Client: The target is a DUF6036 domain-containing protein from Leptospira.

Target sequence: MFLKKIQDKLSKEGIPFAIVGGYAVAIHGVARGTFDLDVITEISEENFLKLESILGSIGLKSILPISATEIFRNLELYQREKNLIAWNFVNPERQRESLDIILTEDIRNCKIEQVKTDFGSLTVISLEDLIRMKSKTNRAQDIEDVRALRKLK

Starting minibinder: SLELLLKELVEVAVKQNTEAGKIIYFILKNVRFQSDVDKKLLEELAKAIINGDIKKAKKKIREIRKKSPGLKKAMNQAEFFFGEPFEKFEKAIN

The predicted pose of the binder on its target:
């Protein structure tokens, strides 16, 4: 299971991360399908370099033809001027393995939860911060997710 | 569904090593759509790329550039990261 592979690898290597996006919605108890694994992490050059190396060690390569250093050093400009929201990683040998690093949030500014499941503990953004993140968008799916998540409060 | 389309695009982009597939995946993941028309146009382009229909893909790109200022801007932003995708797109799927 790709989610568990990422959870275990990043935890073992000491990378700060939390599951966000559609998987976080499901983990908090709202049934919906999703194919993409979205995480947030620490926004720092050292962490980006370490994260890219660790993901590379398990076969995940960036779709973007730019370096981790370039992404970090230009992040504000790329988000403001070039609409860079996600740093996308895929496995060329296993197309079902896709991971997005969401660049619009720094994990240091979020509350993080551990959620126990039948296949282990998952590190996920808090319900409150998940609602806050999804409320920043006007996407139809995000609006529906916020409505469902608020019923859990 | 959009999620299934994205999965198929990753497969095309990675397995066939096409810059066009990577560009469309980037746009679908990073762009916030203002209209159902814009979303539909981009999805039709994505399907043409998945099917290897170069003629249809090029026609759709021109249609988007003429008819959707939002998608035109999104494609220009993607070209910033990926270079000039139309020449690379044509070679990558031929």
């Amino acid at each position: 299971m790709f989610l568990k592979k990422i959870q275990d690898k990043l935890s073992k290597e000491g990378i700060p991360f939390a599951i966000v996006g559609g998987y976080a919605v499901a983990i908090h108890g709202v049934a919906r399908g999703t194919f993409d694994l979205d995480v947030i992490t620490e926004i720092s050059e050292e962490n980006f370099l370490k994260l890219e190396s660790i993901l590379g060690s398990i076969g995940l390569k960036s779709i973007l033809p730019i370096s981790a250093t370039e992404i970090f050093r230009n992040l504000e400009l790329y988000q403001r001027e070039k609409n860079l929201i996600a740093w996308n990683f895929v496995n060329p040998e296993r197309q079902r393995e896709s991971l997005d690093i969401i660049l619009t949030e720094d994990i240091r500014n979020c509350k993080i939860e551990q959620v126990k499941t039948d296949f282990g503990s998952l590190t996920v953004i808090s319900l409150e911060d998940l609602i806050r993140m999804k409320s920043k968008t006007n996407r139809a799916q995000d609006i529906e997710d916020v409505r469902a998540l608020r019923k859990l409060k | 569904s959009l999620e299934l389309l994205l999965k198929e695009l990753v497969e095309v982009a990675v397995k066939q090593n096409t810059e066009a597939g990577k560009i469309i995946y980037f746009i679908l993941k990073n762009v916030r759509f203002q209209s159902d028309v814009d979303k539909k146009l981009l999805e039709e382009l994505a399907k043409a790329i998945i099917n290897g229909d170069i003629k249809k893909a090029k026609k759709k790109i021109r249609e988007i550039r003429k008819k959707s200022p939002g998608l035109k801007k999104a494609m220009n932003q993607a070209e910033f990261f990926f270079g000039e995708p139309f020449e690379k797109f044509e070679k990558a799927i031929n």

Consultant: All structures and outcomes here are a model's predictions, untested by experiment.

Client: What happens with K22R and Y25I together?

Consultant: This design is predicted to bind much more tightly and becomes the baseline. In binder helix 2, Arg22 packs against the target's Ile63, which lysine only grazes. Ile25 keeps tyrosine's contact with Ile63 but gives up target Asn88, which now meets binder Lys29. The smaller side chain may let the helix settle better, though neither substitution can be credited alone.

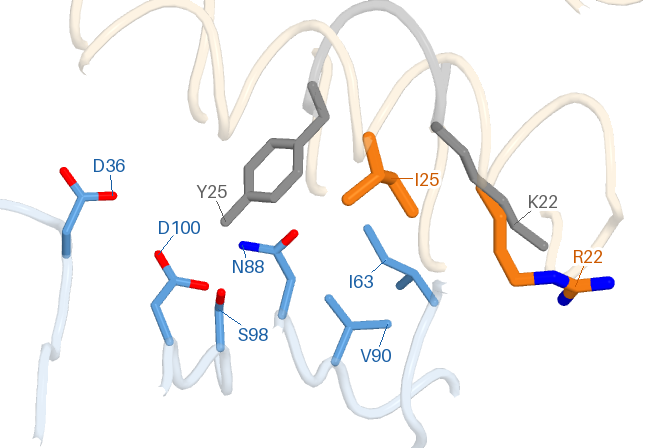
Y25I and K22R, with old side chains gray, new ones orange, and target residues including Ile63 and Asn88 blue. These views use one predicted model apiece and draw its polar contacts as dashes; a bond that most other predictions lack is treated as absent in the text.

Client: What about L9A, in helix 1?

Consultant: It is predicted to strengthen binding and is carried forward. Neither leucine nor alanine has a steady contact with the target here, so the contacts don't explain the gain.

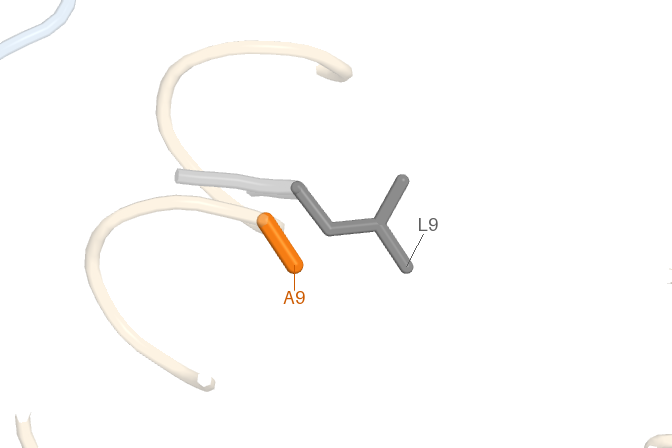
L9A, with no target residue near enough to draw.

Client: And E11L, in the same helix?

Consultant: The design is much less likely to bind, by the model, so Glu11 stays. Glutamate lies against the target's Gln95 and Arg96, whereas leucine reaches only Gln95. Losing Arg96 may account for the cost.

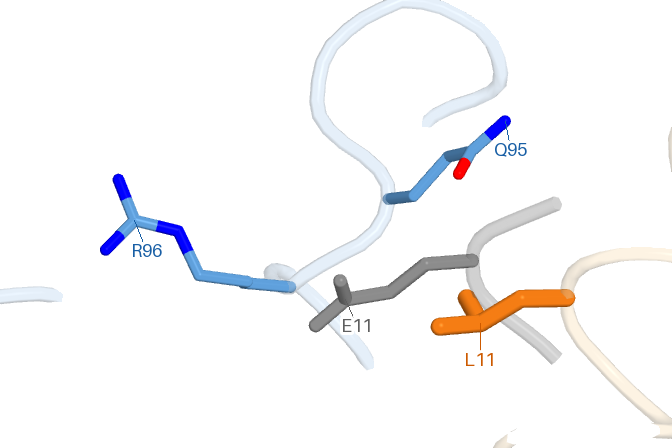
E11L beside target Gln95 and Arg96.

Client: How does N17I fare?

Consultant: It is predicted to weaken binding and is dropped. Asn17, in a binder loop, rests on the target's Pro92, while isoleucine finds no lasting partner. New contacts appear elsewhere, including a hydrogen bond from binder Arg22 to the backbone of target Ile63, so the cause is unclear.

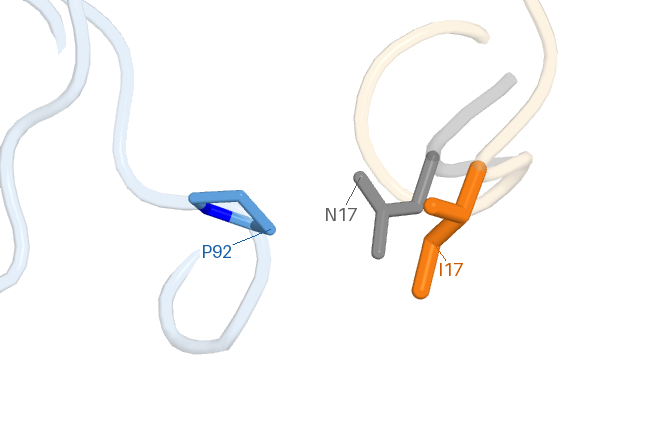
N17I near target Pro92.

Client: Suppose the binder takes E3W and R32H.

Consultant: The pair is predicted to be very harmful, and the baseline stands. Binder Arg32, in helix 2, forms salt bridges with the target's Asp36, Asp38 and Asp100. Histidine, shorter and mostly neutral, makes none of them. In helix 1, Trp3 loses glutamate's contact with target Phe35, and binder Glu11 and Val14 lose contacts too. The missing salt bridges are a plausible cause, but either substitution could contribute.

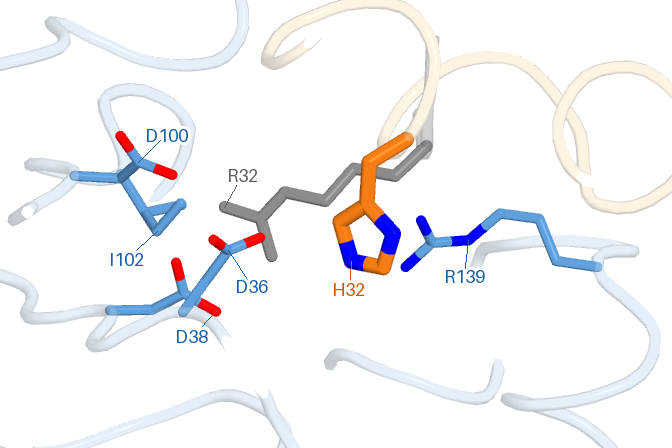
R32H with target Asp36, Asp38, Asp100 and Arg139.

Client: What does L71F do?

Consultant: It makes the design more likely to bind, by the model, and joins the baseline. Position 71 in binder helix 5 has no consistent target contact with either side chain. The ring might improve packing within the binder, but that is conjecture.

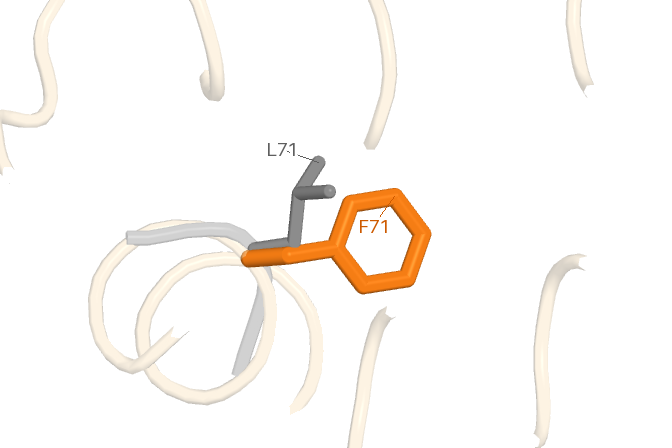
L71F, with no target residue within drawing range.

Client: And L4K, in helix 1?

Consultant: Predicted binding is about the same, so Leu4 remains. Both side chains lie against the target's Phe35, suggesting that the hydrocarbon stretch of lysine can stand in for leucine beside the ring.

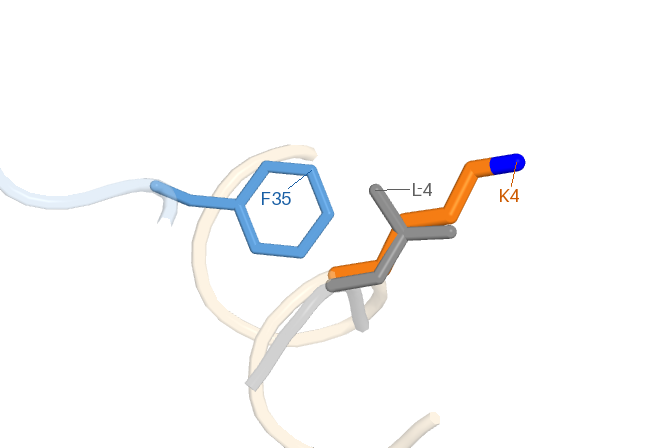
L4K next to target Phe35.

Client: How about V14M with R32E?

Consultant: This design is predicted to bind far more weakly and is set aside. In helix 1, Met14 keeps valine's contacts with target Val90 and Gln95 and adds Asn91 and Pro92. Binder Glu32 retains the backbone hydrogen bond to target Arg139, but loses the salt bridges and puts a negative charge near target Asp36. Charge reversal is the likelier culprit, although methionine's own effect is not isolated.

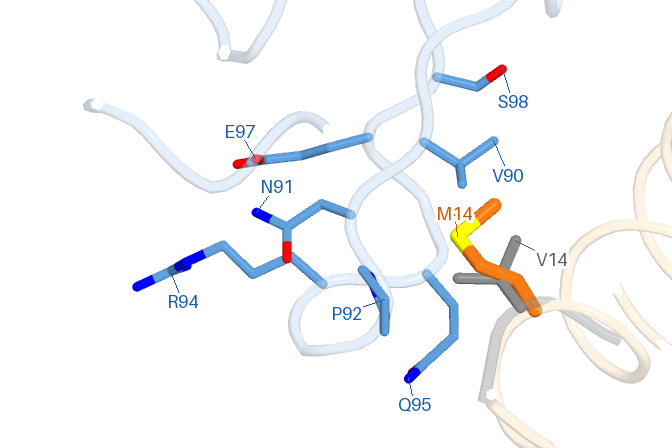
V14M among target Val90, Asn91, Pro92 and Gln95.

Client: What comes of I25M and Q77E?

Consultant: Together they are predicted to weaken binding sharply, and neither is kept. Binder Met25 still touches target Ile63 and adds Val90. In helix 5, Gln77 hydrogen-bonds to the backbone of the target's Lys82 and Asn83, while glutamate merely rests against Lys82. Glutamine's amide can donate hydrogen bonds and a carboxylate cannot, which may matter here, though methionine could share the blame.

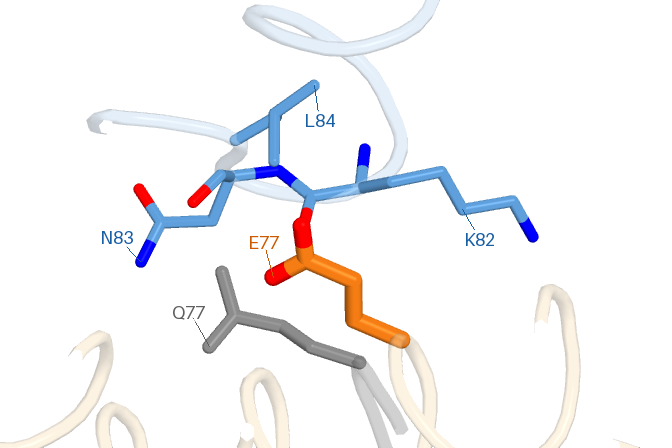
Q77E beside target Lys82, Asn83 and Leu84.

Client: Back at position 11, what about E11V?

Consultant: It is predicted to be harmless, with no clear gain, so the baseline keeps glutamate. Valine holds both Gln95 and Arg96 on the target, and binder Glu8 picks up a salt bridge to Arg96. Set beside leucine, this suggests that keeping Arg96 engaged matters more than having a charge at position 11.

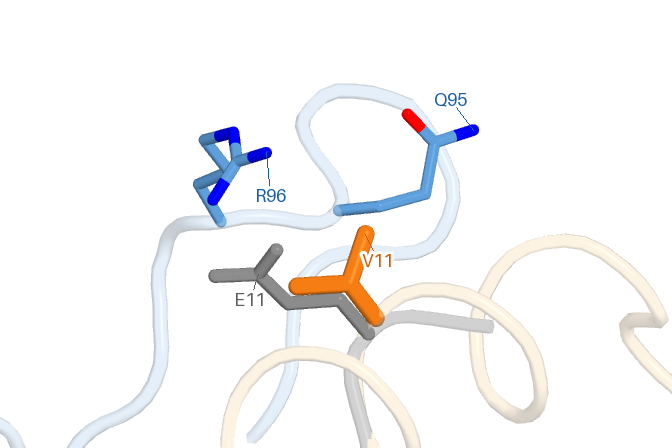
E11V with target Gln95 and Arg96.

Client: And F26Y, in helix 2?

Consultant: The design is about as likely to bind as the baseline, by the model, and is not adopted. Phe26 sits against the target's Ile63 and Leu64. Tyrosine keeps only Leu64, but binder Lys29 now meets Ile63, perhaps compensating.

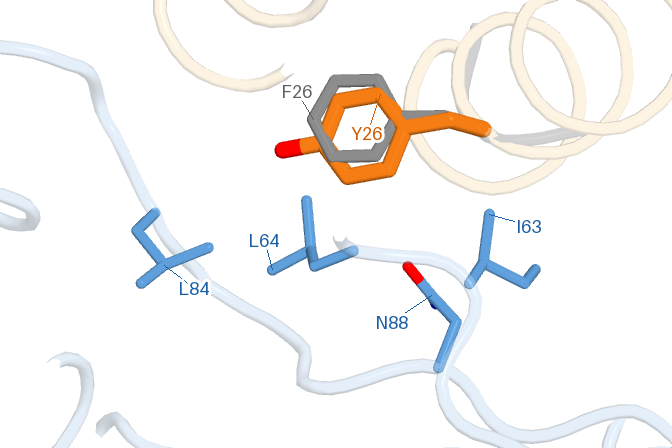
F26Y near target Ile63, Leu64, Leu84 and Asn88.

Client: What do S1D and E3F do together?

Consultant: They are predicted to be harmful and are left out. Binder position 1 has no steady partner either way. In this baseline, Glu3 touches target Phe35 and forms a salt bridge with the target's own Arg32, despite lying near target Asp36. Phenylalanine packs against target Thr34 and Phe35, which may not repay the lost bridge. An effect of Asp1 cannot be excluded.

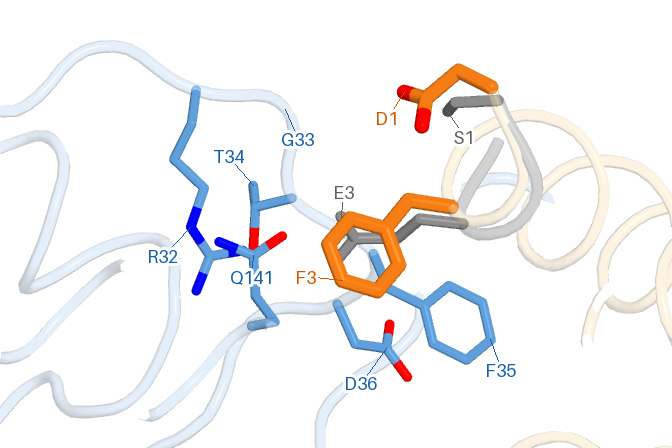
E3F and S1D with target Arg32, Thr34, Phe35 and Asp36.

Client: How does N17S with F26L compare?

Consultant: Predicted binding is essentially unchanged, and the baseline stays. Binder Leu26 preserves the contacts with target Ile63 and Leu64, so a ring seems optional there. Ser17 lets go of target Pro92, which binder Val14 now touches. The loop's contact with Pro92 therefore looks dispensable, and its loss alone is a poor explanation for N17I.

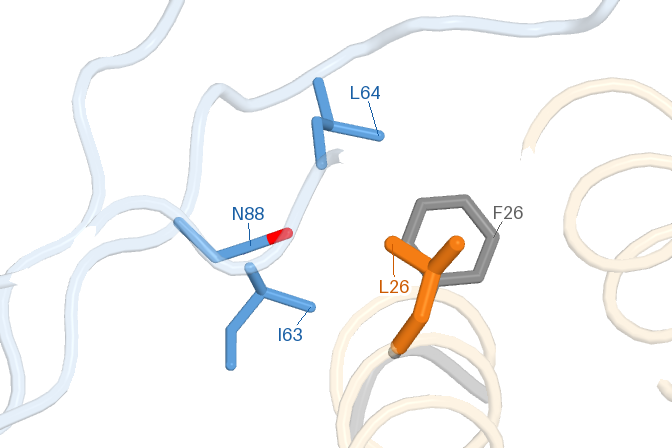
F26L beside target Ile63, Leu64 and Asn88.

Client: What if F26Y is paired with F81M?

Consultant: That design is predicted to bind more weakly and is not retained. Phe81, in binder helix 5, nestles among the target's Leu64, Ile66, Tyr78, Lys82 and Leu84, while methionine reaches only Leu64 and Ile66. Binder Tyr26 keeps target Ile63 and Leu64 here and is neutral alone, so the loss probably comes from methionine covering less of this patch.

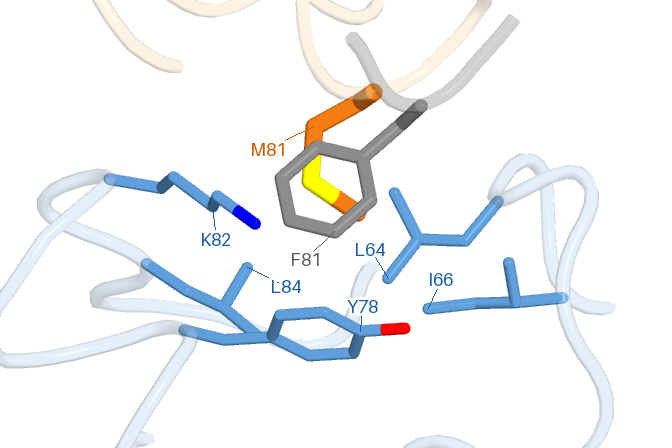
F81M among target Leu64, Ile66, Tyr78, Lys82 and Leu84.

Client: And R32K in the binder?

Consultant: It is predicted to bind about as tightly, so arginine stays. Lysine preserves the salt bridges to target Asp36, Asp38 and Asp100 and the backbone hydrogen bond to Arg139. Taken with the histidine and glutamate designs, this points to a need for a long, positive side chain.

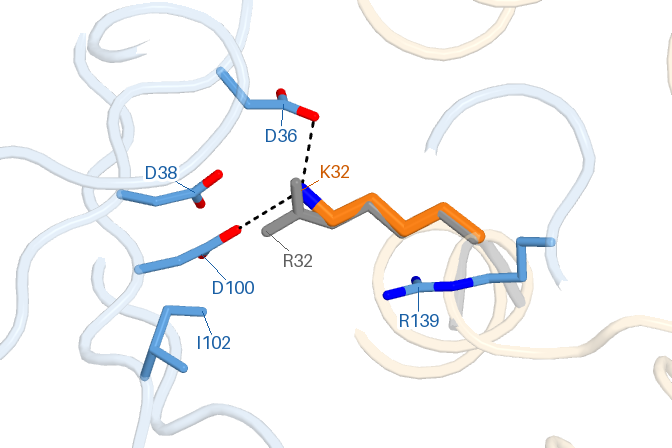
R32K with target Asp36, Asp38, Asp100 and Arg139.

Client: What is the effect of F81D?

Consultant: It is predicted to weaken binding greatly and is rejected. Aspartate only brushes the target's Leu64, Pro65, Ile66 and Leu84, and loses the ring's contacts with Tyr78 and Lys82. A short, charged group presumably leaves this largely hydrophobic patch uncovered and is costly to take out of water.

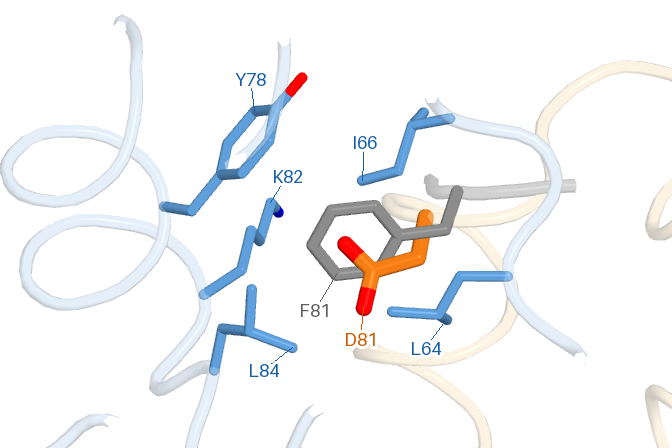
F81D near target Leu64, Ile66, Tyr78, Lys82 and Leu84.

Client: Which design ranks highest overall?

Consultant: The one carrying L9A, K22R, Y25I and L71F. It is predicted to bind much more tightly than the start, with a confidently modelled interface.

Its sequence: SLELLLKEAVEVAVKQNTEAGRIIIFILKNVRFQSDVDKKLLEELAKAIINGDIKKAKKKIREIRKKSPGFKKAMNQAEFFFGEPFEKFEKAIN

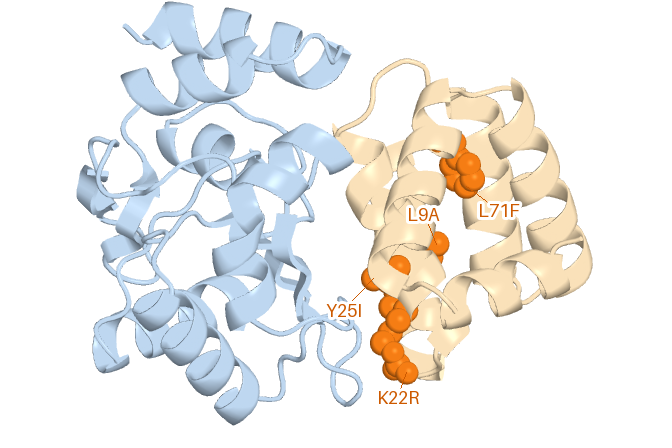
The whole final complex, with the target pale blue, the binder pale orange, and L9A, K22R, Y25I and L71F as orange spheres.

Client: So what does this target want from a binder?

Consultant: The predictions favor arginine or lysine at binder position 32, facing the target's Asp36, Asp38 and Asp100, with binder Lys29 also pairing with Asp100. They favor a broad hydrophobic ring at 81, over the patch around target Leu64, Ile66 and Tyr78. Near target Ile63, they prefer Arg22 and Ile25 as a pair, with a hydrophobic side chain at 26, aromatic or not.

Binder position 11 seems to need contact with target Arg96, which glutamate and valine both provide. Gln77's hydrogen bonds and Glu3's salt bridge look worth keeping, though that evidence comes from paired substitutions. Ala9 and Phe71 are favored without steadily touching the target.

The predictions argue against aspartate or methionine at 81, leucine at 11 and isoleucine at 17, and probably against neutral or acidic residues at 32 and glutamate at 77. Extra packing elsewhere does not appear to rescue designs that give up the key polar contacts.